# Reviewing a minibinder against a putative pre-16S rRNA nuclease

A phenylalanine on a β-strand stood out at this site, offering a binder both a ring to pack against and a backbone open to hydrogen bonds. It belonged to the target, a putative pre-16S rRNA nuclease from Actinomycetota, paired here with an 86-residue minibinder. All structures and binding outcomes described below were computed, and none was measured.

Target sequence: MRSLGLDIGSRRIGVAISDPLGINASPLEVLQDVDTAALRSYVEEKALQGVDVVVVGLPLTLRGQEGEQARITREYTRIIQEIEGIRVVFWDERLSSAEAARRLREAGRSTRGRMIDAEAAAIILQAYLEYRGRERDGKERNGV

Starting binder: DGNERVSLQDVLYIVIDYMRSQGQPFLAQRLFNLIAQRFLPTGEEEYTPSEVYRVVSRDPDLRLTEEEFVEAMARELAELRRLRAQ

Co-folded model of the target and the binder:
């Protein structure tokens, strides 16, 4: 079973995907200027390929995200939640590891910066997979 | 009384910060999910801490009463607003 990670922006959506075992996340692509219908079709196609979880990053900040960005996020998530067989998981982007934060800084400084949204999605998805792995083991809240 | 209406973004922010400050990162993430899944798709902009409590109290690891939760959220909200004003 695969999981999909989404970093939803106003013009771009970064996409990441897990391996079939749900252990490692990798950047997949950046969707540019897609509407909700196109995103729905994209996720439905991934569901046919064995995706059952979509992890959506929420970039909470001190100042807040209001207006257009908040509306876009709500509209996109509402559409995805309607897809049968898909479970949506929301992830606070502040929960990324120090290694993940380092990868984002490196991606932003390199010619690979065109994939920075997909790298961000992979960081979100990886954090979720590690969290899920620890919960399934039923062991340590602080286990790494 | 501390039970004022709060934006969803601020609710998510202060619940996570509070639960992390209590050393409960897994509970923090579970409550974040419950709140976001329940309220984000509805389009409503603001909720009281009591409304949030009705959703999050379903988690058996939340050891707060409604009164304690409302008071904790009021303290977190006041701090968030002070930081914004700087």
């Amino acid at each position: 079973m695969r999981s999909l990670g989404l970093d939803i922006g106003s013009r771009r959506i970064g996409v990441a995907i897990s391996d079939p075992l749900g252990i490692n996340a990798s950047p997949l692509e950046v969707l540019q200027d897609v509407d909700t219908a196109a995103l729905r079709s994209y996720v439905e196609e991934k569901a046919l390929q064995g995706v059952d979880v979509v992890v959506v990053g929420l970039p909470l900040t001190l100042r807040g995200q209001e207006g257009e960005q908040a509306r876009i996020t709500r509209e996109y998530t509402r559409i995805i939640q309607e897809i049968e067989g898909i479970r949506v998981v929301f992830w606070d982007e502040r929960l990324s590891s120090a290694e993940a934060a380092r990868r984002l800084r490196e991606a932003g400084r390199s010619t690979r910066g065109r994939m920075i949204d997909a790298e961000a999605a992979a960081i979100i998805l990886q954090a979720y997979l590690e969290y899920r792995g620890r919960e399934r083991d039923g062991k340590e809240r602080n286990g790494v | 009384d501390g039970n004022e209406r709060v934006s969803l973004q601020d609710v998510l922010y202060i619940v996570i910060d509070y639960m992390r400050s209590q050393g409960q990162p897994f509970l923090a993430q579970r409550l974040f999910n419950l709140i976001a899944q329940r309220f984000l798709p509805t389009g409503e902009e603001e909720y009281t801490p009591s409304e949030v409590y009705r959703v999050v109290s379903r988690d058996p690891d939340l050891r707060l009463t409604e009164e304690e939760f409302v008071e904790a959220m009021a303290r977190e909200l006041a701090e968030l607003r002070r930081l914004r004003a700087q």

In the starting model, the binder's second helix lay against that phenylalanine, target Phe90. Its first helix faced target Leu60, Asp92 and Arg94, and its fourth met target Leu62. Each variant made one or more substitutions in the running best, which was initially the starting binder.

## F26I

Binder Phe26, in the second helix, rested against target Tyr131, Arg134 and Glu135. With isoleucine there, the variant ranked about the same, and the running best was unchanged. Ile26 kept only the Tyr131 contact, suggesting that the ring's extra reach added little.

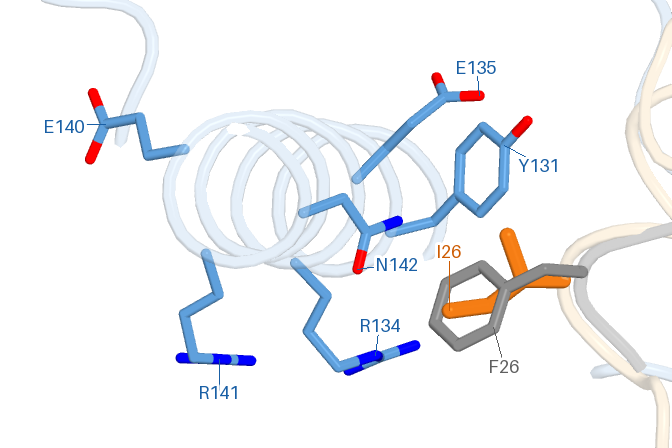
F26I, with the old side chain in gray, the new one in orange, and target residues including Tyr131, Arg134 and Glu135 in blue. Throughout, dashed lines are the polar contacts of just the one model drawn; some don't hold up in repeat predictions, and the text doesn't count them.

## R84E

Binder Arg84, in the fourth helix, hydrogen-bonded to the backbone of target Leu62. Reversing its charge was a predicted loss, and arginine stayed. Glu84 formed a salt bridge with target Arg63, but the backbone bond disappeared and binder Tyr13 came away from target Thr61 and Leu62. The new charge pair probably could not repay a poorer fit along this loop.

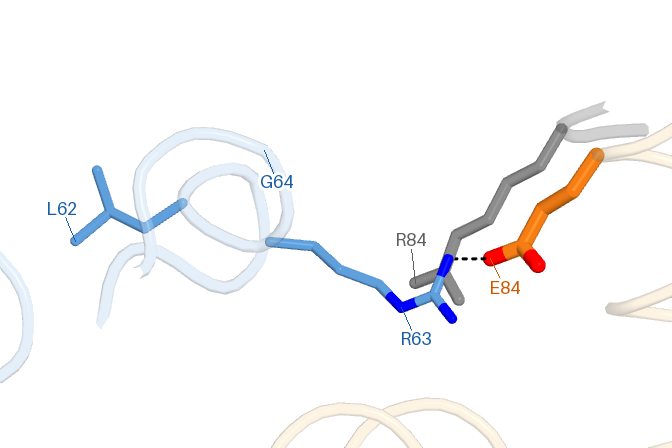
R84E beside target Leu62, Arg63 and Gly64.

## Q9F

In the first helix, binder Gln9 touched target Leu60 and Gly64 and hydrogen-bonded to the backbone of Thr61. The phenylalanine variant was expected to be a stronger binder and became the running best. Its ring lay against target Leu60, Gln65 and Ala70. Covering this partly nonpolar patch was likely worth more than the lost hydrogen bond.

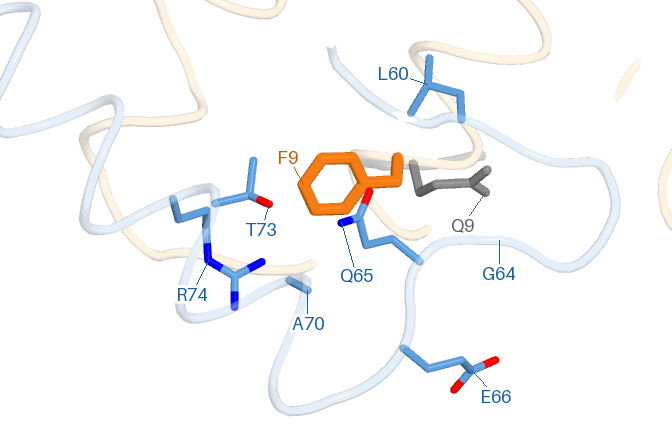
Q9F among target Leu60, Gly64, Gln65 and Ala70.

## L12D

Binder Leu12, in the first helix, only grazed target Leu58, Leu60 and Arg94. Substituting aspartate brought a large predicted loss and was not kept. Asp12 remained in faint contact with Leu60 and Arg94. The sparse contacts explained little, but leucine may have filled a sheltered nonpolar space, where a charge would be costly to bury.

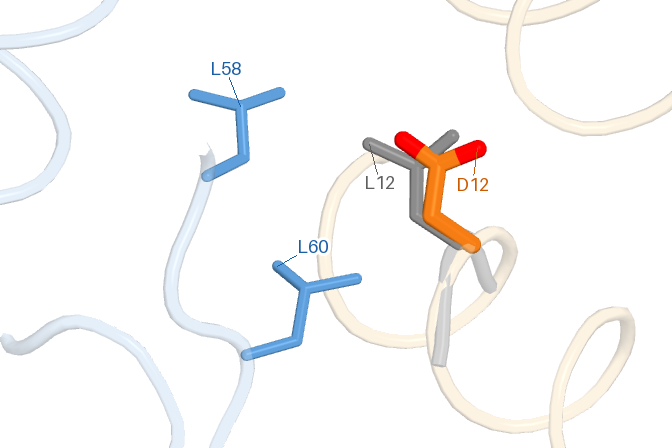
L12D near target Leu58 and Leu60.

## Q29S

Binder Gln29, in the second helix, lay against target Leu95 and Tyr131. Shortening it to serine was expected to hurt, so glutamine remained. Ser29 reached only Tyr131, and binder Tyr13, Ile16 and Arg20 lost interactions with target Arg94. Glutamine's length and polar tip may have helped seat both helices.

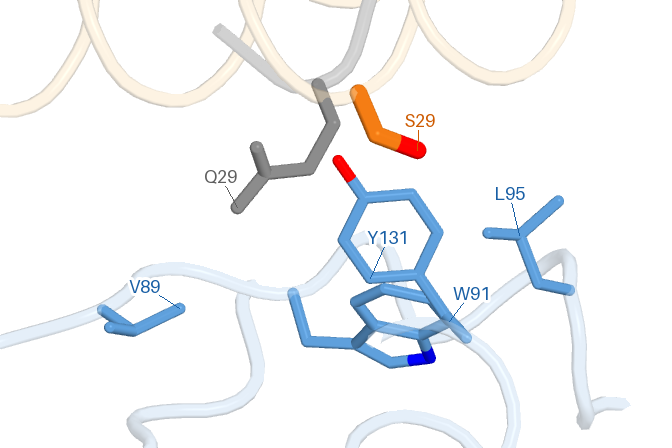
Q29S with target Val89, Trp91, Leu95 and Tyr131.

## L12S, I16W and G43D

Binder Leu12 skimmed target Leu58, Leu60 and Arg94, while Ile16, a helical turn away, pressed against target Asp92, Arg94 and Leu95. Gly43, in a binder loop, just reached target Arg74. Changing them to serine, tryptophan and aspartate gave a variant that ranked far lower and was dropped. No reliable bound arrangement emerged. Tryptophan may have crowded the interface, or serine left a cavity, but the effects could not be separated.

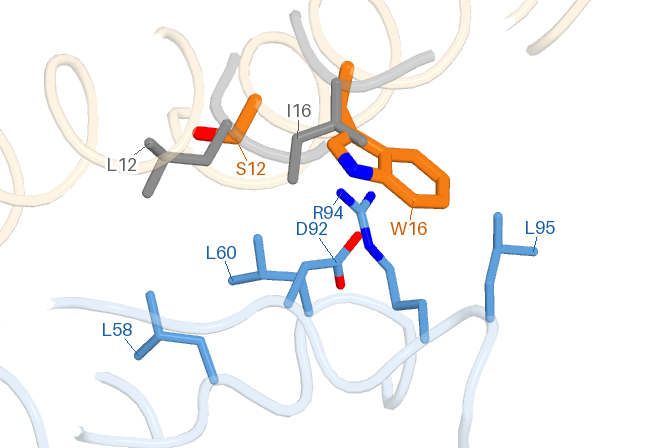
I16W and L12S with target Leu58, Leu60, Asp92, Arg94 and Leu95.

## F9L, I16Y and F26K

Binder Phe9 covered target Leu60, Gln65 and Ala70; binder Ile16 met target Asp92, Arg94 and Leu95; and binder Phe26 lay along target Tyr131, Arg134 and Glu135. With leucine, tyrosine and lysine in their places, the variant was expected to be a much weaker binder and was set aside. Its placement on the target was too uncertain to interpret. The loss of either ring and the added bulk at position 16 were all plausible causes.

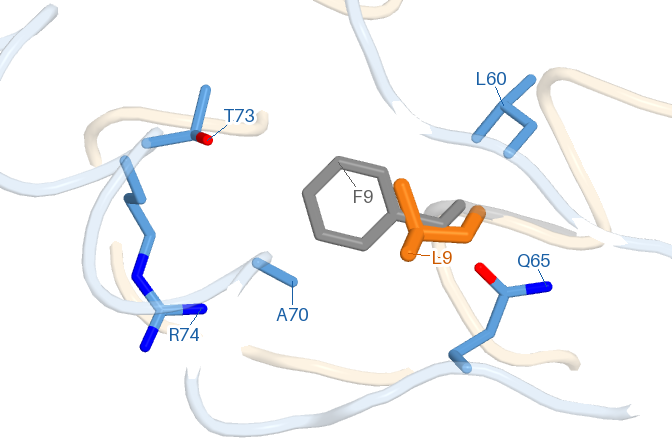
F9L near target Leu60, Gln65 and Ala70.

## A36H

Binder Ala36, in the second helix, set its methyl group against target Phe90. Histidine was expected to hurt badly, and alanine was retained. The variant could not be placed on the target with confidence. The helix probably ran too close to Phe90 to admit an imidazole ring.

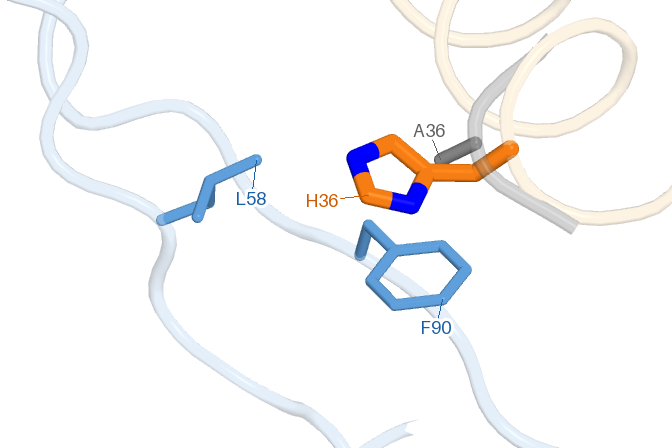
A36H facing target Leu58 and Phe90.

## P41G, E45T and E71R

In a binder loop, Pro41 touched target Arg78 and Glu45 formed a salt bridge with target Arg74. Binder Glu71, in the fourth helix, had no lasting target contact. Substituting glycine, threonine and arginine produced a predicted gain, and all three were carried forward.

Gly41 hydrogen-bonded through its backbone to target Arg78, Thr45 only brushed target Arg74, and binder Arg30 gained a salt bridge with target Glu135. A more flexible loop may have settled better against the target helix, though no single substitution could be credited.

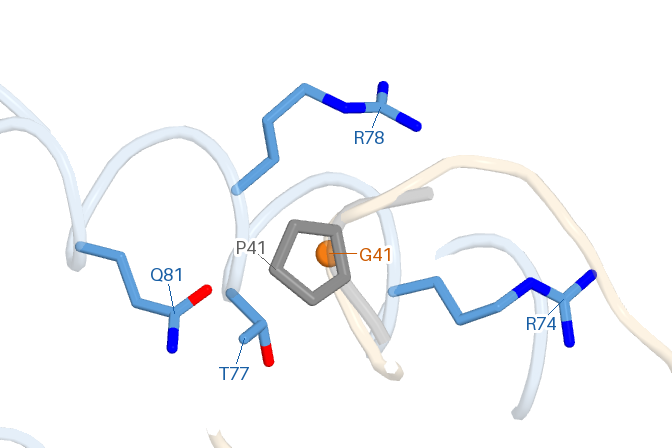
P41G beside target Arg74, Thr77, Arg78 and Gln81.

## L12V

Binder Leu12 still made only glancing contact with target Leu58, Leu60 and Arg94. The valine variant ranked far lower and was discarded. Val12 packed against Leu60, but binder Ile16 lost contact with target Arg94 and Leu95. Taken with L12D, this suggested that nonpolar character alone was insufficient. Valine is shorter than leucine and less suited to helices, and either difference could have unsettled the first helix.

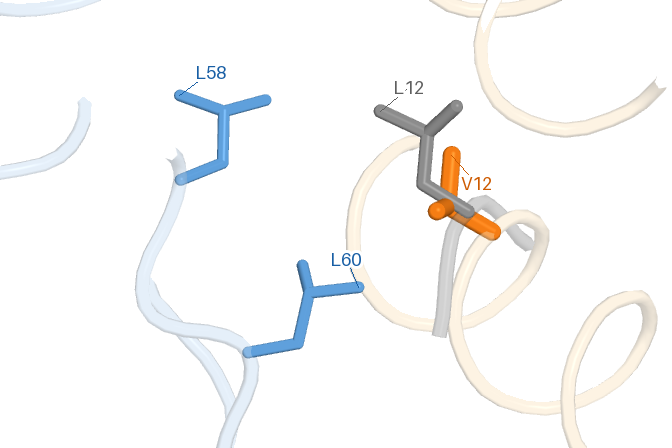
L12V next to target Leu58 and Leu60.

## D17E, Q29I and G41D

Binder Asp17, in the first helix, formed a salt bridge with target Arg94. Binder Gln29 touched target Trp91, Leu95 and Tyr131, and the backbone of binder Gly41 bonded to target Arg78. Changing them to glutamate, isoleucine and aspartate was a predicted loss, leaving the running best in place.

Glu17 and Ile29 kept the same partners, whereas Asp41 lost the Arg78 bond. Binder Tyr13 also lost interactions with target Leu60 and Arg94. New contacts from binder Gln37 and Phe39 apparently did not compensate, and the responsible substitution remained unclear.

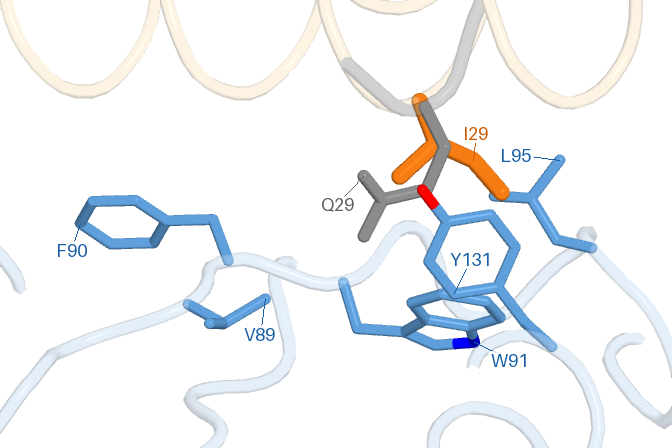
Q29I with target Trp91, Leu95 and Tyr131.

## R20W, T45Y and L80R

Binder Arg20, in the first helix, lay against target Arg94 and bonded to its backbone. Binder Thr45 lightly touched target Arg74, and Leu80, in the binder's fourth helix, met target Leu62. Together, tryptophan, tyrosine and arginine were expected to hurt severely, and none was adopted. The model gave no dependable complex. A charge beside Leu62 or the bulk of either new ring could have been responsible.

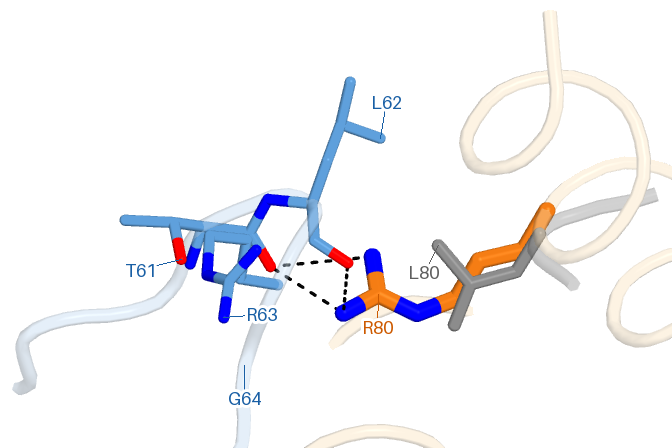
L80R alongside target Thr61, Leu62, Arg63 and Gly64.

## P25Q, L83Y and R84I

Binder Pro25, in the second helix, had no steady partner on the target. In the fourth helix, Leu83 touched target Leu62, while binder Arg84 packed and hydrogen-bonded with target Leu62 and Arg63. The variant carrying glutamine, tyrosine and isoleucine ranked far lower and was not retained.

Gln25 scarcely reached the target. Tyr83 and Ile84 preserved their packing, but the hydrogen bonds vanished and binder Leu80 left target Leu62. As with R84E, losing the Leu62 backbone bond may have mattered, although the other substitutions clouded that inference.

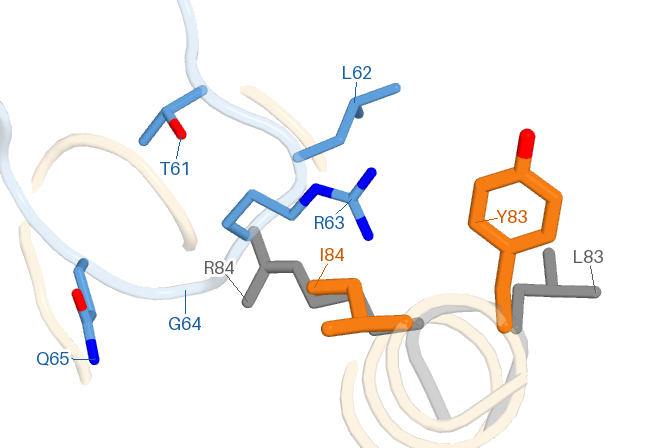
R84I and L83Y by the target loop from Thr61 to Gln65.

## I16S

Binder Ile16 sat against target Asp92, Arg94 and Leu95. Serine was expected to help, and this variant became the running best. Ser16 hydrogen-bonded to Asp92, while binder Arg20 picked up contact with Leu95. A small hydroxyl probably suited the target's carboxylate better than a hydrocarbon did. A preference for small side chains would also fit the earlier variants containing I16W and I16Y.

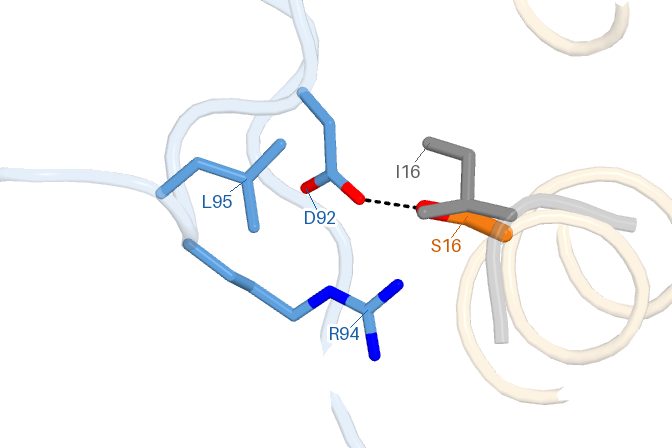
I16S opposite target Asp92, Arg94 and Leu95.

## F32Y

Binder Phe32, in the second helix, nestled among target Leu58, Leu60, Phe90, Trp91 and Asp92. Adding a hydroxyl to make tyrosine caused a large predicted loss, so phenylalanine stayed. Tyr32 touched the same residues, although binder Tyr13 lost contact with target Leu60. The contacts did not explain so large an effect; the hydroxyl may have been buried without a hydrogen-bond partner.

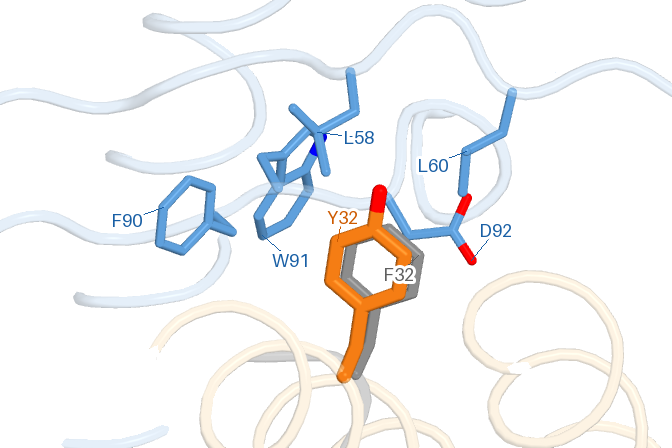
F32Y amid target Leu58, Leu60, Phe90, Trp91 and Asp92.

## D10K

Binder Asp10, in the first helix, had marginal contact with target Gly64. The lysine variant was expected to be a far weaker binder and was left behind. Lys10 just reached target Arg63, with no other contact changes. Repulsion from that arginine was possible, but such slight contact offered no firm explanation.

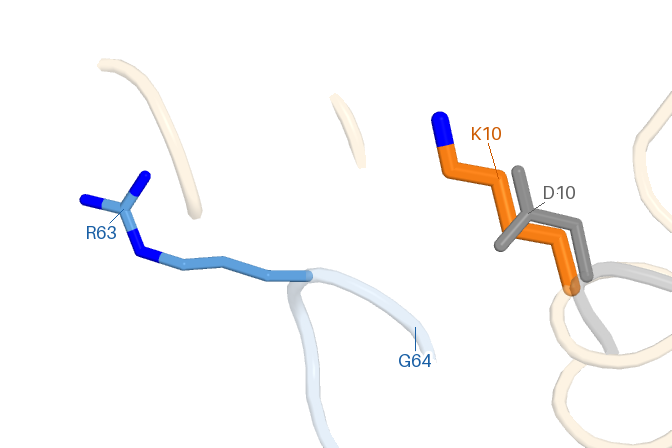
D10K near target Arg63 and Gly64.

## N33F

Binder Asn33, in the second helix, touched target Val89 and hydrogen-bonded to the backbone of Phe90. With phenylalanine there, the variant ranked far lower and was not kept. Phe33 still met Val89 but could not form the bond, and binder Asp17 lost its salt bridge with target Arg94. The ring likely left a polar group on the target strand unsatisfied and shifted the neighboring binder helix.

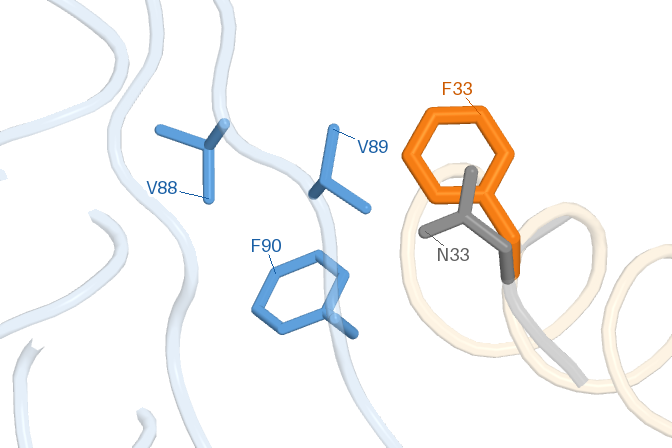
N33F along target Val88, Val89 and Phe90.

## The final design: Q9F, I16S, P41G, E45T and E71R

The overall best was the variant that added I16S to Q9F, P41G, E45T and E71R. It ranked far higher than the starting binder, and its interface was predicted with confidence.

Final binder: DGNERVSLFDVLYIVSDYMRSQGQPFLAQRLFNLIAQRFLGTGETEYTPSEVYRVVSRDPDLRLTEEEFVRAMARELAELRRLRAQ

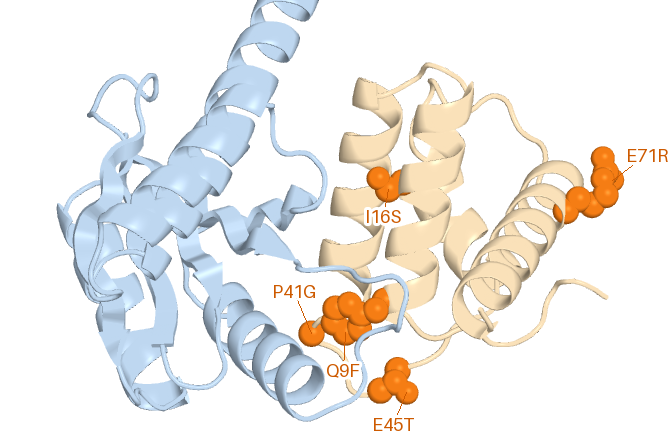
The final complex, with the target in pale blue, the binder in pale orange and the side chains changed from the start as orange spheres.

## What this target wants from a binder

The predictions favored a helix fitted closely to the strand around target Phe90. On the binder, that meant phenylalanine at 32 for the patch including target Leu58 and Leu60, a small alanine at 36, and amide side chains at 29, 33 and 37 to bond with the strand's backbone. Binder position 26 was more forgiving and accepted isoleucine.

In the binder's first helix, they favored phenylalanine at 9, leucine at 12 and a small hydrogen-bond donor at 16, facing target Asp92. Aspartate was preferred to lysine at 10, while binder Tyr13 and Asp17 engaged target Arg94. In the fourth helix, binder Leu80 and Leu83 covered target Leu62, with binder Arg84 bonding to its backbone. Binder Gly41, Thr45 and Arg71 were supported only as a set.

The predictions argued against bulk at binder position 36 and probably 16, a hydroxyl on the ring at 32, and giving up the bonds from 33 or 84 to the target backbone. They also discouraged treating light contact as freedom to substitute, since binder positions 10 and 12 hardly touched the target, yet every variant that changed them brought a large predicted loss.